# Reading an Antibody Interface on a ParB-like Protein, One Mutation at a Time

The target is a ParB-like protein from Bradyrhizobium diazoefficiens, and the binder is an antibody Fv, a heavy and a light variable domain. The binder covers a face built largely from strands. Basic side chains stand out on it: Lys20, Lys27, Arg29 and Arg45. Acidic Glu11, Asp12 and Asp90 lie towards its edges, and apolar patches form around Phe7, Leu31, Met47 and Val88. A binder here must therefore answer charge and greasy surface together.

Structures and outcomes alike are computed, resting on a model's own judgement of the interface and not on measurement. Whether any of these designs really binds is unknown.

Target: MAQIGTFTRAEDGSYTGTIKTLLLNIKVRFLPTEPSDNEKAPDLRVMAGNVEIGAAWQRTSKENTVYHSVKLDDPSFPAPIYANLVAVDDGYALVWSR

Starting design: VH: EVKLHQSGAELVNPGASVKISCKAPGYSIKGAWIEWVKQRPGHGLEWIGEIEGGTGNTNYNEKFKDKATFTADTSSNTAYMQLSSLTSDDSAVYYCAKDWFGYWGQGTTVTVSS VL: DIELTQSPSSMYASLGERVTITCKASQDVSEFFNWFQQKPGKSPKTLIYHISKLKDGVPSRFSGSGSGQDYSLIISSLEFEDMGIYYCLQEGQYYSTFGGGTKLELK

Predicted starting complex, target first:
């Protein structure tokens, strides 16, 4: 597992920060989606500038903590990137695992 | 509410440097983008650049890349802008802002004596 | 580089008047387009973010709209406290740009 991003949460429910990997070093925003009757619809859009690069779904862990399951998928990626957006002591971390 | 506190006014000689601080008490700057903005008397707002407090990543307006240097200290939760080789054109109010201009500091007036 | 041309550069308006300030970008910009108000001797204050979202504590008489290259700030019924200078901003991945400002004065 590796932390690939550092984020803060804004009052409107969005998250802002950076994704940094060997090949990525980008400003990223997680933006709340419009409410939907479809329970499978994502809760957040993932934006890099004006390019939508993914989506996120709110989940609850076994320890009863809230996090987001994140899928990043862009034609420039060799494969989708799956990660979790989780609370940490001084903000939020995007944590990648295989 | 996020509150940004900037360091006080500076009166400096031409050719000197000044370092302006921007502190966000109670809020981590890790993951936060801190923006820096210049406003000369009687002029509009001019974007200088930005720094992400956790990684130290920066983006500079090309006009200012040889003038301004950004740093951040996560232990003190403070971002800094250093202005070097000051001239009268650098006399201005300088603002910091957080979360892509969602919250603004009170401004720091820099006056370069002639 | 993206340029923002803000119009008008200054204007006079009467209390209760509908005021429209426009901002035209030199190319299409993203949804990260904001409006600010600045009173004399004060910091800028965010009014509108993400084109049309009202910042908390901003009166509902303010609204924003636009897409592509054309963006507007509207004050539905001008109040005395609305006097000041208004700026638009586009936020890019690597570079942000302010408009030139619009000074709004009481007629």
């Amino acid at each position: 597992m590796a932390q690939i991003g550092t984020f803060t949460r804004a009052e409107d429910g969005s998250y802002t920060g950076t994704i940094k990997t060997l090949l990525l070093n980008i400003k990223v925003r997680f933006l709340p989606t419009e409410p939907s009757d479809n329970e499978k619809a994502p809760d957040l859009r993932v934006m890099a500038g004006n390019v939508e690069i993914g989506a996120a779904w709110q989940r609850t862990s076994k320890e009863n903590t809230v996090y987001h399951s994140v899928k990043l998928d862009d034609p420039s990626f060799p494969a989708p990137i799956y990660a979790n957006l989780v609370a940490v002591d001084d903000g939020y971390a995007l944590v990648w695992s295989r | 509410e996020v509150k940004l506190h900037q360091s006080g006014a500076e009166l400096v000689n031409p050719g000197a440097s000044v370092k302006i601080s921007c502190k966000a008490p109670g809020y981590s700057i890790k993951g936060a983008w801190i923006e820096w903005v210049k406003q000369r008397p009687g002029h509009g707002l001019e974007w200088i650049g930005e720094i992400e407090g956790g990684t130290g990543n920066t983006n500079y307006n090309e006009k200012f890349k040889d003038k301004a240097t950004f740093t951040a200290d996560t232990s003190s939760n403070t971002a800094y802008m250093q202005l070097s080789s000051l001239t009268s054109d650098d006399s201005a109010v300088y603002y910091c802002a957080k979360d892509w201009f969602g919250y603004w500091g009170q401004g720091t007036t820099v006056t370069v004596s002639s | 580089d993206i340029e923002l041309t803000q119009s008008p550069s200054s204007m006079y308006a009467s209390l209760g008047e509908r005021v429209t300030i426009t901002c035209k970008a030199s190319q299409d910009v993203s949804e990260f387009f904001n409006w600010f108000q600045q009173k004399p001797g004060k910091s800028p204050k965010t009014l509108i973010y993400h084109i049309s979202k009202l910042k908390d504590g901003v009166p509902s008489r303010f609204s924003g709209s636009g897409s592509g290259q054309d963006y507007s700030l509207i004050i539905s019924s001008l109040e005395f406290e609305d006097m000041g200078i208004y700026y638009c901003l586009q936020e890019g991945q690597y570079y942000s740009t302010f408009g030139g400002g619009t000074k709004l004065e009481l007629k």

Residues are numbered sequentially along each chain. In the starting model, heavy Glu50 forms a salt bridge with target Lys27, heavy Lys30 with Asp90, light Glu31 with Arg45 and light Glu91 with Arg29. Heavy Trp100 packs across Thr16, Lys27 and Arg29, while light Phe32 covers Arg29, Leu31, Met47 and Gly49. Each step below alters the incumbent, the best design so far, and a mutation is kept only if the new design is predicted to be better.

Step 1. The first mutations are heavy Ser28→Asp/heavy Gly31→Arg/light Glu31→Arg. As long as they are included together, the binder is predicted to underperform the incumbent by a wide margin, so the starting design stands. Heavy Ser28 had packed on target Asp90, heavy Gly31 had lain lightly against the Thr6 to Thr8 strand, and light Glu31 had paired with Arg45. The new side chains have no reliably modelled positions, so their contacts cannot be read. Like charges may contribute, since Asp28 would face Asp90 and light Arg31 would face Arg45, but the mutations are not separated.

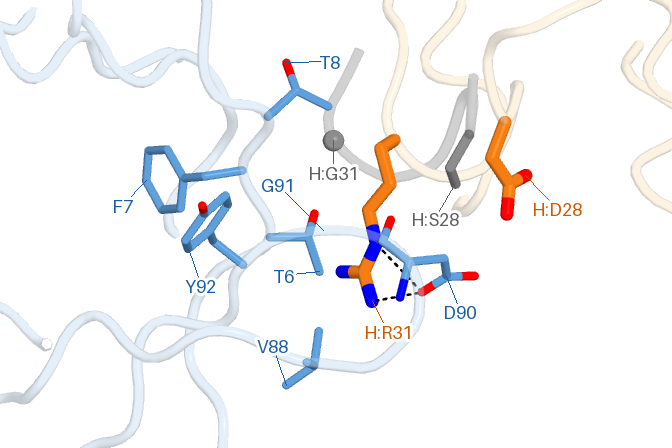
Heavy Gly31→Arg and Ser28→Asp near target Thr6, Phe7, Asp90 and Tyr92, with the old side chains gray, the new ones orange and the target's residues blue. Here and below, any dashes link polar atoms that lie close in one sampled model; the description keeps to bonds found in a majority of the models.

Step 2. Light Glu31→Val is tested alone. Note: this mutation is expected to weaken the complex with the target, and the incumbent is unchanged. Glu31, in the first light-chain loop, had held a salt bridge with target Arg45. Val31 has only a slight contact with Leu31. The likely reason is charge: valine cannot pair with an arginine, and its small apolar side chain finds little to cover in exchange.

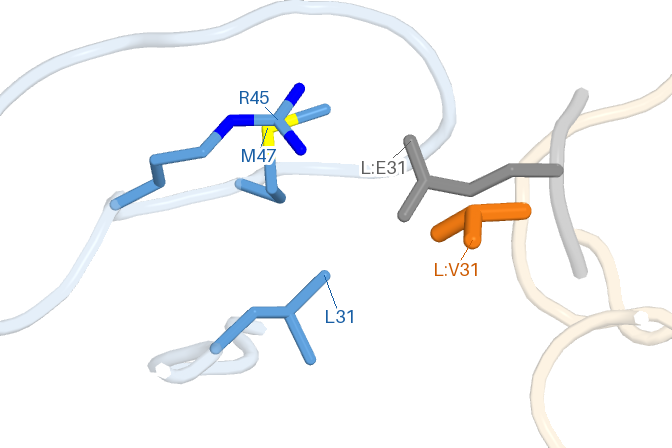
Light Glu31→Val beside target Leu31, Arg45 and Met47.

Step 3. Heavy Trp100→Phe changes the third heavy-chain loop. The variant is predicted to gain affinity for the target and becomes the incumbent. Phe100 packs on the same target residues as Trp100 did: Thr16, Lys27 and Arg29. Elsewhere, heavy Thr55 now packs on Thr18, and the side chain of light Gln93 bonds to the backbone of Lys27. Those additions may help, but the contacts of residue 100 itself do not explain the gain. They show only that a smaller aromatic ring can fill this place.

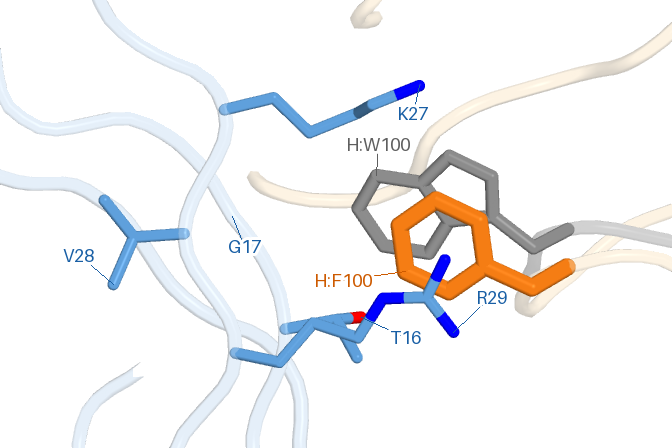
Heavy Trp100→Phe over target Thr16, Lys27 and Arg29.

Step 4. Heavy Gly31→Phe/heavy Asn57→Glu/heavy Phe100→Trp returns tryptophan to position 100 and alters two other sites. As long as this set is included, the binder is predicted to outbind the incumbent, and it replaces it. Gly31 had offered almost no surface; Phe31 packs on target Thr6, Phe7, Val88, Asp90, Gly91 and Tyr92. Glu57 keeps the hydrogen bond to Asn25 and adds a salt bridge with Lys20. Heavy Glu52 also pairs with Lys20, and heavy Asp99 now bonds to Thr8. Trp100 packs on Thr16, Gly17 and Lys27. New apolar cover and new charge pairing both suit this surface, though the gain cannot be assigned to either.

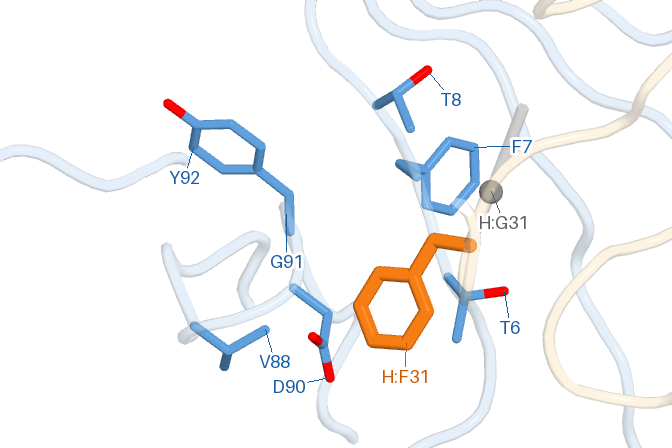
Heavy Gly31→Phe against target Phe7, Val88, Asp90 and Tyr92.

Step 5. Heavy Asp99→Asn/light Glu31→Gln/light Glu91→Pro follows. Note: these mutations together are expected to weaken the complex with the target severely, and the incumbent is retained. In it, Asp99 bonds to and packs on target Thr8, and light Glu91 pairs with Arg29. Light Glu31 now only grazes Gly49 and Asn50. None of the replacements is placed with confidence. Proline cannot supply the negative charge that Arg29 had faced, which may be part of the loss, but the model does not isolate it.

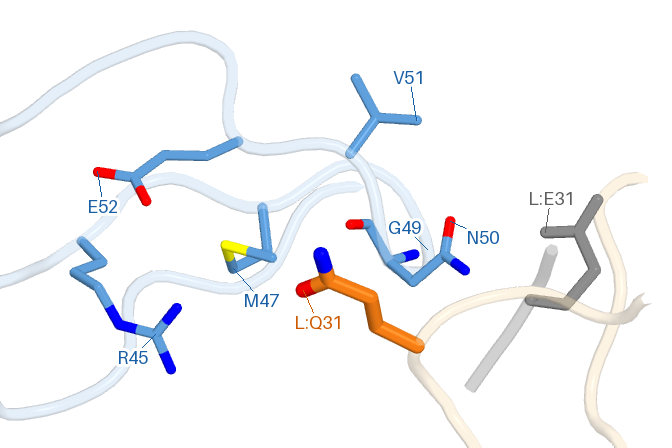
Light Glu31→Gln near target Arg45, Gly49 and Asn50, with the variant laid onto the earlier design's pose.

Step 6. Heavy Asp99→Thr tests that loop position alone. The variant is predicted to lose a great deal of affinity for the target, so aspartate stays. Thr99 has no lasting contact with the target, where Asp99 had bonded to Thr8. The surroundings shift too: heavy Ser28 loses its bond to Asp90, and heavy Trp100 leaves Lys27 for Leu31. A plausible reading is that the shorter, uncharged threonine cannot replace aspartate's hold on Thr8.

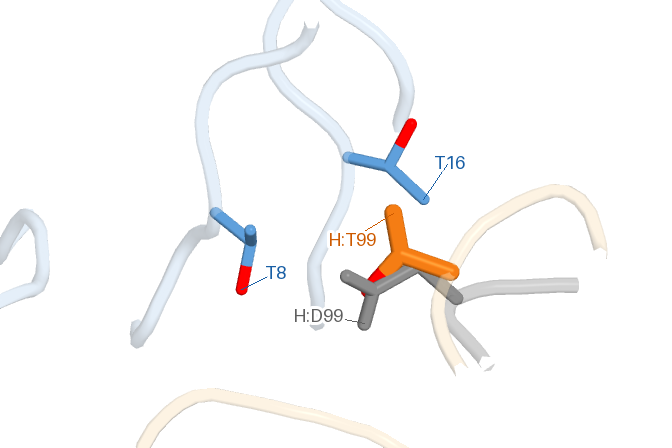
Heavy Asp99→Thr beside target Thr8 and Thr16.

Step 7. The next set is heavy Glu50→Asp/heavy Tyr103→Arg/light Phe32→Leu. As long as it is included, the binder is predicted to underperform the incumbent, which is kept. Asp50 preserves the salt bridge with target Lys27, and residue 103 has only a marginal contact near Glu11 in either form. The clearer change is at light position 32: Phe32 had packed on Arg29, Met47 and Gly49, whereas Leu32 reaches only Arg29. Lost aromatic cover is a reasonable suspect, not a proven cause.

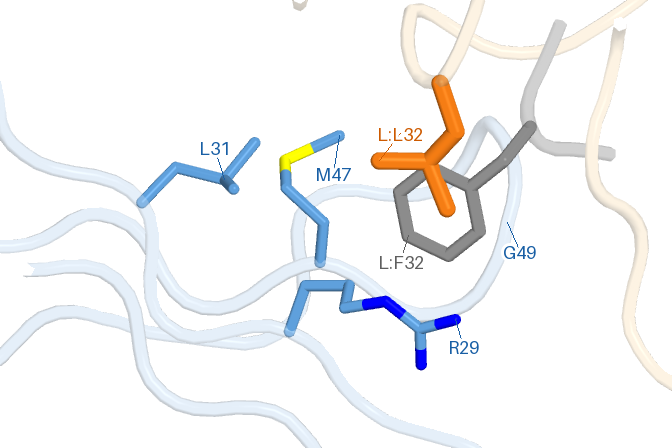
Light Phe32→Leu near target Arg29, Met47 and Gly49.

Step 8. Heavy Phe31→Tyr/light Lys53→Ser/light Gly92→Arg comes next. Note: this combination is expected to weaken the complex with the target greatly, and the incumbent remains. Tyr31 keeps most of phenylalanine's packing but loses target Phe7. Ser53 gives up the packing of Lys53 on Leu31. Gly92 had made a hydrogen bond to Lys27 through its own backbone; Arg92 merely skims that lysine. Placing one positive charge beside another is probably unfavorable, though the three effects cannot be divided.

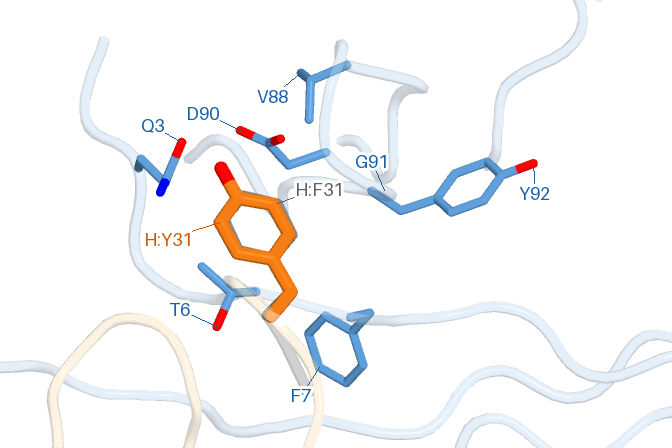
Heavy Phe31→Tyr near target Thr6, Phe7, Val88 and Tyr92.

Step 9. Now consider heavy Tyr103→Arg/light Ser30→Asp/light Glu91→Ile. The variant is predicted to lose affinity for the target, so the incumbent carries on. Arg103 gains a salt bridge with target Glu11, and Asp30 keeps the backbone-to-backbone hydrogen bond with Asn50. Ile91, however, gives up the salt bridge with Arg29 and only brushes Lys27. Leaving Arg29 without its acidic partner may outweigh the gain at Glu11, even though light Phe32 and His50 pick up some new packing.

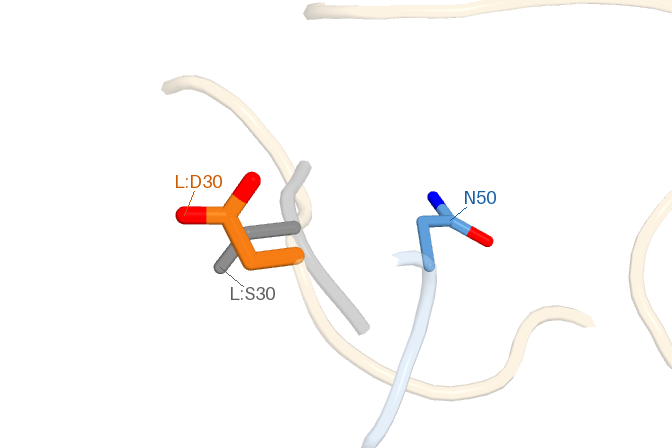
Light Ser30→Asp beside target Asn50.

Step 10. Heavy Glu50→Leu stands alone. As long as it is included, the binder is predicted to fall far behind the incumbent, which keeps its glutamate. Glu50, in the second heavy-chain loop, forms a salt bridge with target Lys27. Leu50 has no trustworthy modelled position, so no replacement contact can be claimed. The likely cost is electrostatic, because leucine cannot balance the lysine's charge.

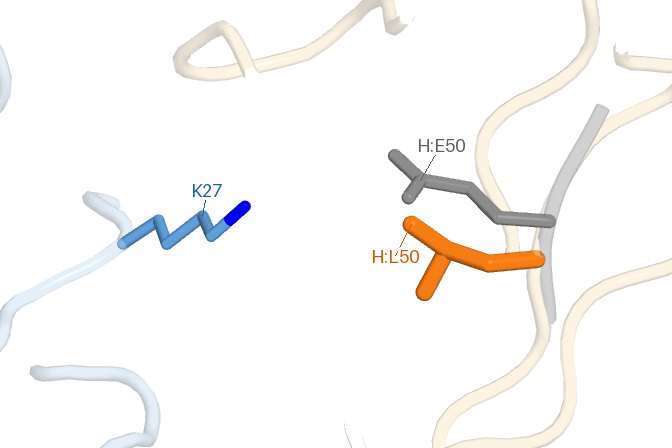
Heavy Glu50→Leu facing target Lys27.

Step 11. Heavy Glu52→Arg reverses a charge in the same loop. Note: this mutation is expected to weaken the complex with the target markedly, and the incumbent survives. Glu52 had paired with target Lys20. Arg52 instead forms hydrogen bonds with Thr6, yet neighboring heavy Glu57 loses its own salt bridge with Lys20. Light Glu31 regains Arg45, which evidently does not compensate in the prediction. Adding positive charge near Lys20 is the simplest explanation.

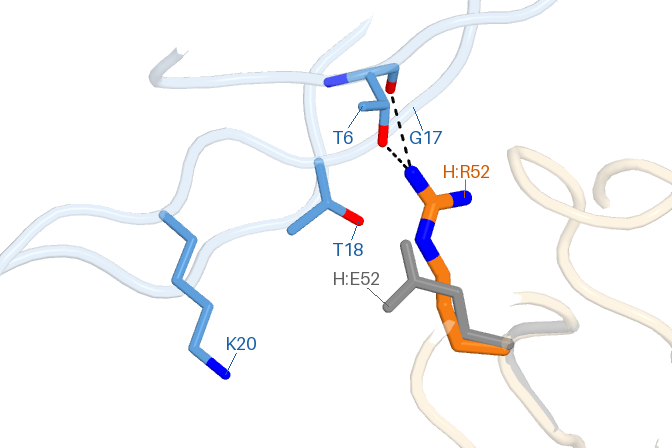
Heavy Glu52→Arg near target Thr6, Thr18 and Lys20.

Step 12. Heavy Glu52→Gly/heavy Asp99→Tyr/light Phe32→Pro changes sites in both chains. The variant is predicted to lose affinity for the target, and the incumbent is left in place. Gly52 has no side chain to meet target Lys20, Tyr99 does not settle on Thr8, and Pro32 packs only on Gly49, where Phe32 had also covered Arg29 and Met47. Some packing and a bond from heavy Lys98 to Thr16 appear elsewhere. The losses plausibly outweigh them, but no single mutation can be blamed.

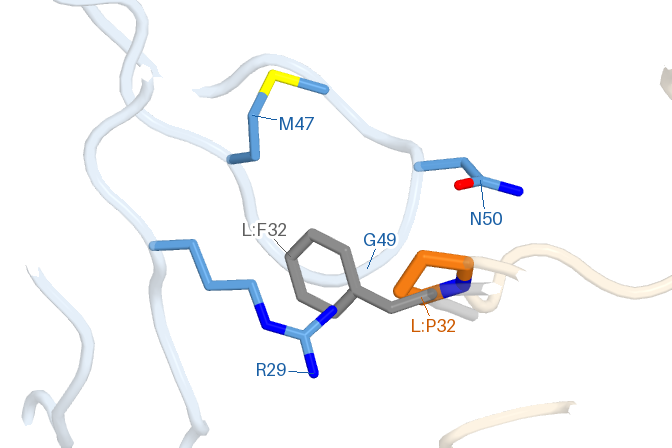
Light Phe32→Pro near target Arg29, Met47 and Gly49.

Step 13. Heavy Ser28→Asp/heavy Phe31→Leu/light Glu31→Pro is next. As long as these mutations are combined, the binder is predicted to underperform the incumbent by a large margin, and none is carried forward. In the incumbent, Ser28 bonds to target Asp90 and Phe31 packs beside it, while light Glu31 contributes little. The new side chains are placed too uncertainly to interpret. Asp28 near Asp90 again suggests repulsion between like charges, without proving it.

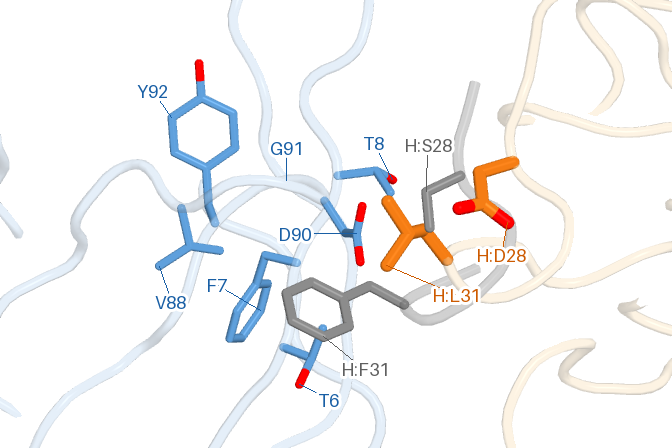
Heavy Phe31→Leu and Ser28→Asp near target Phe7, Val88, Asp90 and Tyr92.

Step 14. Heavy Thr55→Tyr/heavy Trp100→Tyr/light Ser30→Val follows. Note: this set is expected to weaken the complex with the target substantially, so the incumbent holds. Tyr100 still packs on target Thr16, Lys27 and Arg29 and bonds to the backbone of Gly17. Val30 retains the backbone bond with Asn50. Tyr55 packs on Lys20, but heavy Glu52 loses its salt bridge there. That lost charge pair may matter, though the contacts do not fully account for so large a drop.

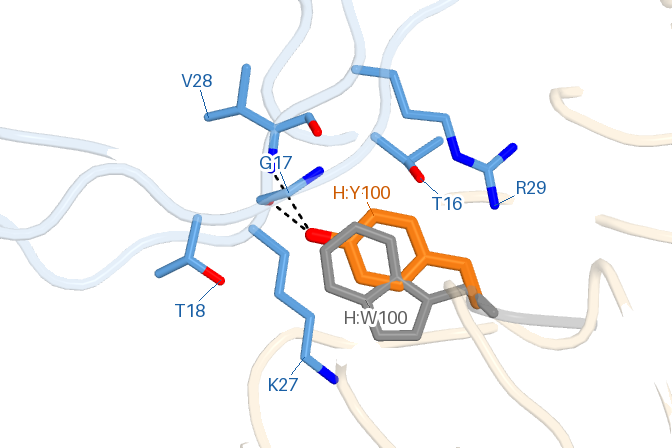
Heavy Trp100→Tyr over target Thr16, Gly17, Lys27 and Arg29.

Step 15. Heavy Ser28→Gly/heavy Phe31→Leu/light Lys53→Arg is tried. The variant is predicted to lose much of its affinity for the target, and the incumbent is untouched. Gly28 abandons target Asp90. Leu31 still packs on Thr6, Asp90 and Gly91 but no longer on Phe7, Val88 or Tyr92. Arg53 keeps Leu31 and bonds to the backbone of Pro32, yet sits near like-charged Arg45. Leucine's smaller, non-aromatic side chain offers less cover, a likely but unisolated contribution.

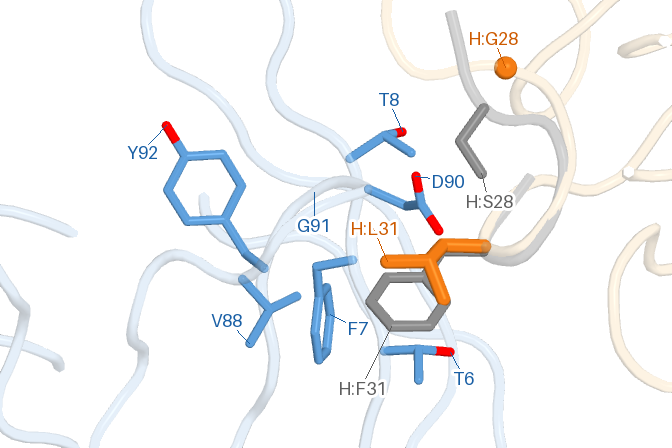
Heavy Phe31→Leu and Ser28→Gly near target Phe7, Val88, Asp90 and Tyr92.

Step 16. Light Ser30→Gly is examined alone. As long as it is included, the binder is predicted to track the incumbent closely, so the serine is kept. The backbone hydrogen bond with target Asn50 is lost and Gly30 makes only slight contact. Meanwhile light Glu31 regains its salt bridge with Arg45, and light Phe32 adds packing on Leu31. These changes may roughly cancel, which would suggest that the serine side chain itself adds little.

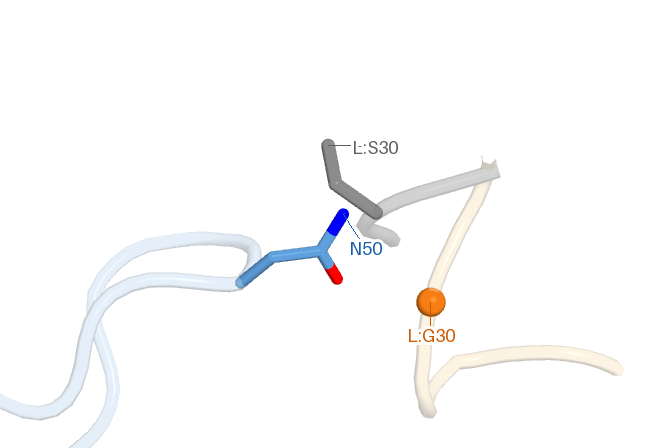
Light Ser30→Gly beside target Asn50, with the old binder laid onto the new pose.

Step 17. Heavy Thr55→Ser/light Ser30→Lys/light Glu31→Pro completes the series. Note: together these mutations are expected to strengthen the complex with the target, and the new design becomes the incumbent. Ser55 touches target Lys20 as faintly as Thr55 did. Lys30 keeps the backbone bond with Asn50 and also packs on Val51. Pro31 makes the same slight contact with Gly49 and Asn50 as the glutamate it replaces, which no longer held Arg45. The longer side chain at position 30 is the visible addition, but the gain belongs to the set.

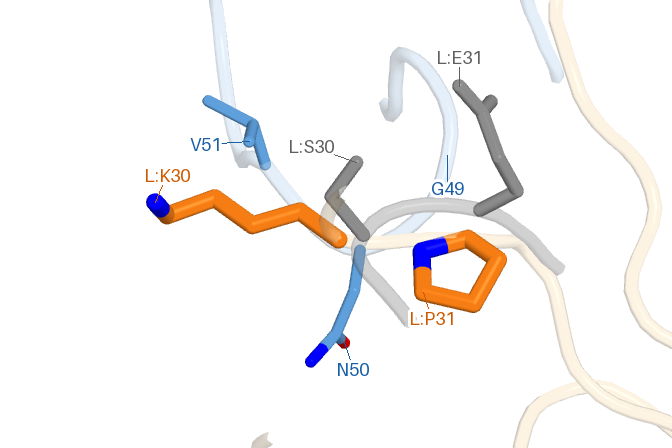
Light Ser30→Lys and Glu31→Pro near target Gly49, Asn50 and Val51.

The design from Step 17 is the overall best, and it is predicted to be far better than the starting one. It differs by heavy Gly31→Phe/Thr55→Ser/Asn57→Glu and light Ser30→Lys/Glu31→Pro; heavy residue 100 is tryptophan again.

Final design: VH: EVKLHQSGAELVNPGASVKISCKAPGYSIKFAWIEWVKQRPGHGLEWIGEIEGGSGETNYNEKFKDKATFTADTSSNTAYMQLSSLTSDDSAVYYCAKDWFGYWGQGTTVTVSS VL: DIELTQSPSSMYASLGERVTITCKASQDVKPFFNWFQQKPGKSPKTLIYHISKLKDGVPSRFSGSGSGQDYSLIISSLEFEDMGIYYCLQEGQYYSTFGGGTKLELK

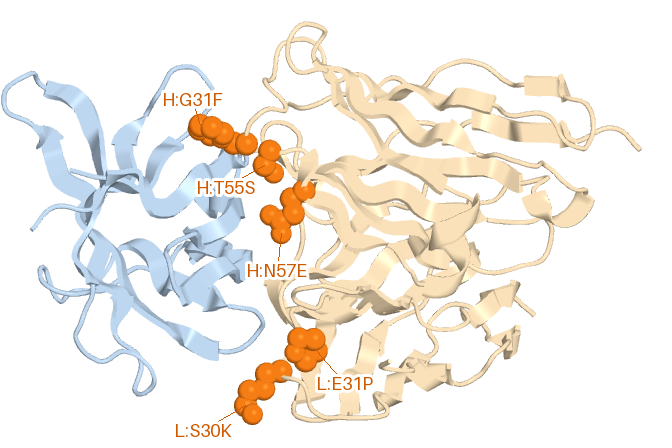
The whole final complex, target pale blue and binder pale orange, with the side chains that differ from the start shown as orange spheres.

What this target wants from a binder, as far as the predictions show, is negative charge over its basic strands. They favor glutamate at heavy position 50 for Lys27 and at heavy 52 for Lys20; leucine at the first and arginine at the second each cost heavily alone. Heavy Glu57 also faces Lys20, and light Glu91 faces Arg29, but their support comes only from combined mutations. Aspartate is favored at heavy 99, where it meets Thr8 and where threonine alone fares far worse.

Between these charges, the surface calls for broad aromatic side chains. Phenylalanine at heavy 31 covers the patch from Phe7 to Tyr92, and every replacement tried there arrived in a losing set. Light Phe32 appears useful over Arg29 and its neighbors, with the same caution. Heavy 100 accepts tryptophan or phenylalanine; which is better remains open, because tryptophan returned alongside other mutations.

Some positions depend on context. Light Glu31 seems worth keeping while it pairs with Arg45, but proline is tolerated in the final set, once that pairing has gone. Light 30 tolerates glycine, and lysine there belongs to the best design. The main things to avoid are added positive charge near Lys20 or Lys27, and probably added negative charge beside Asp90, where small, polar heavy Ser28 is the safer choice.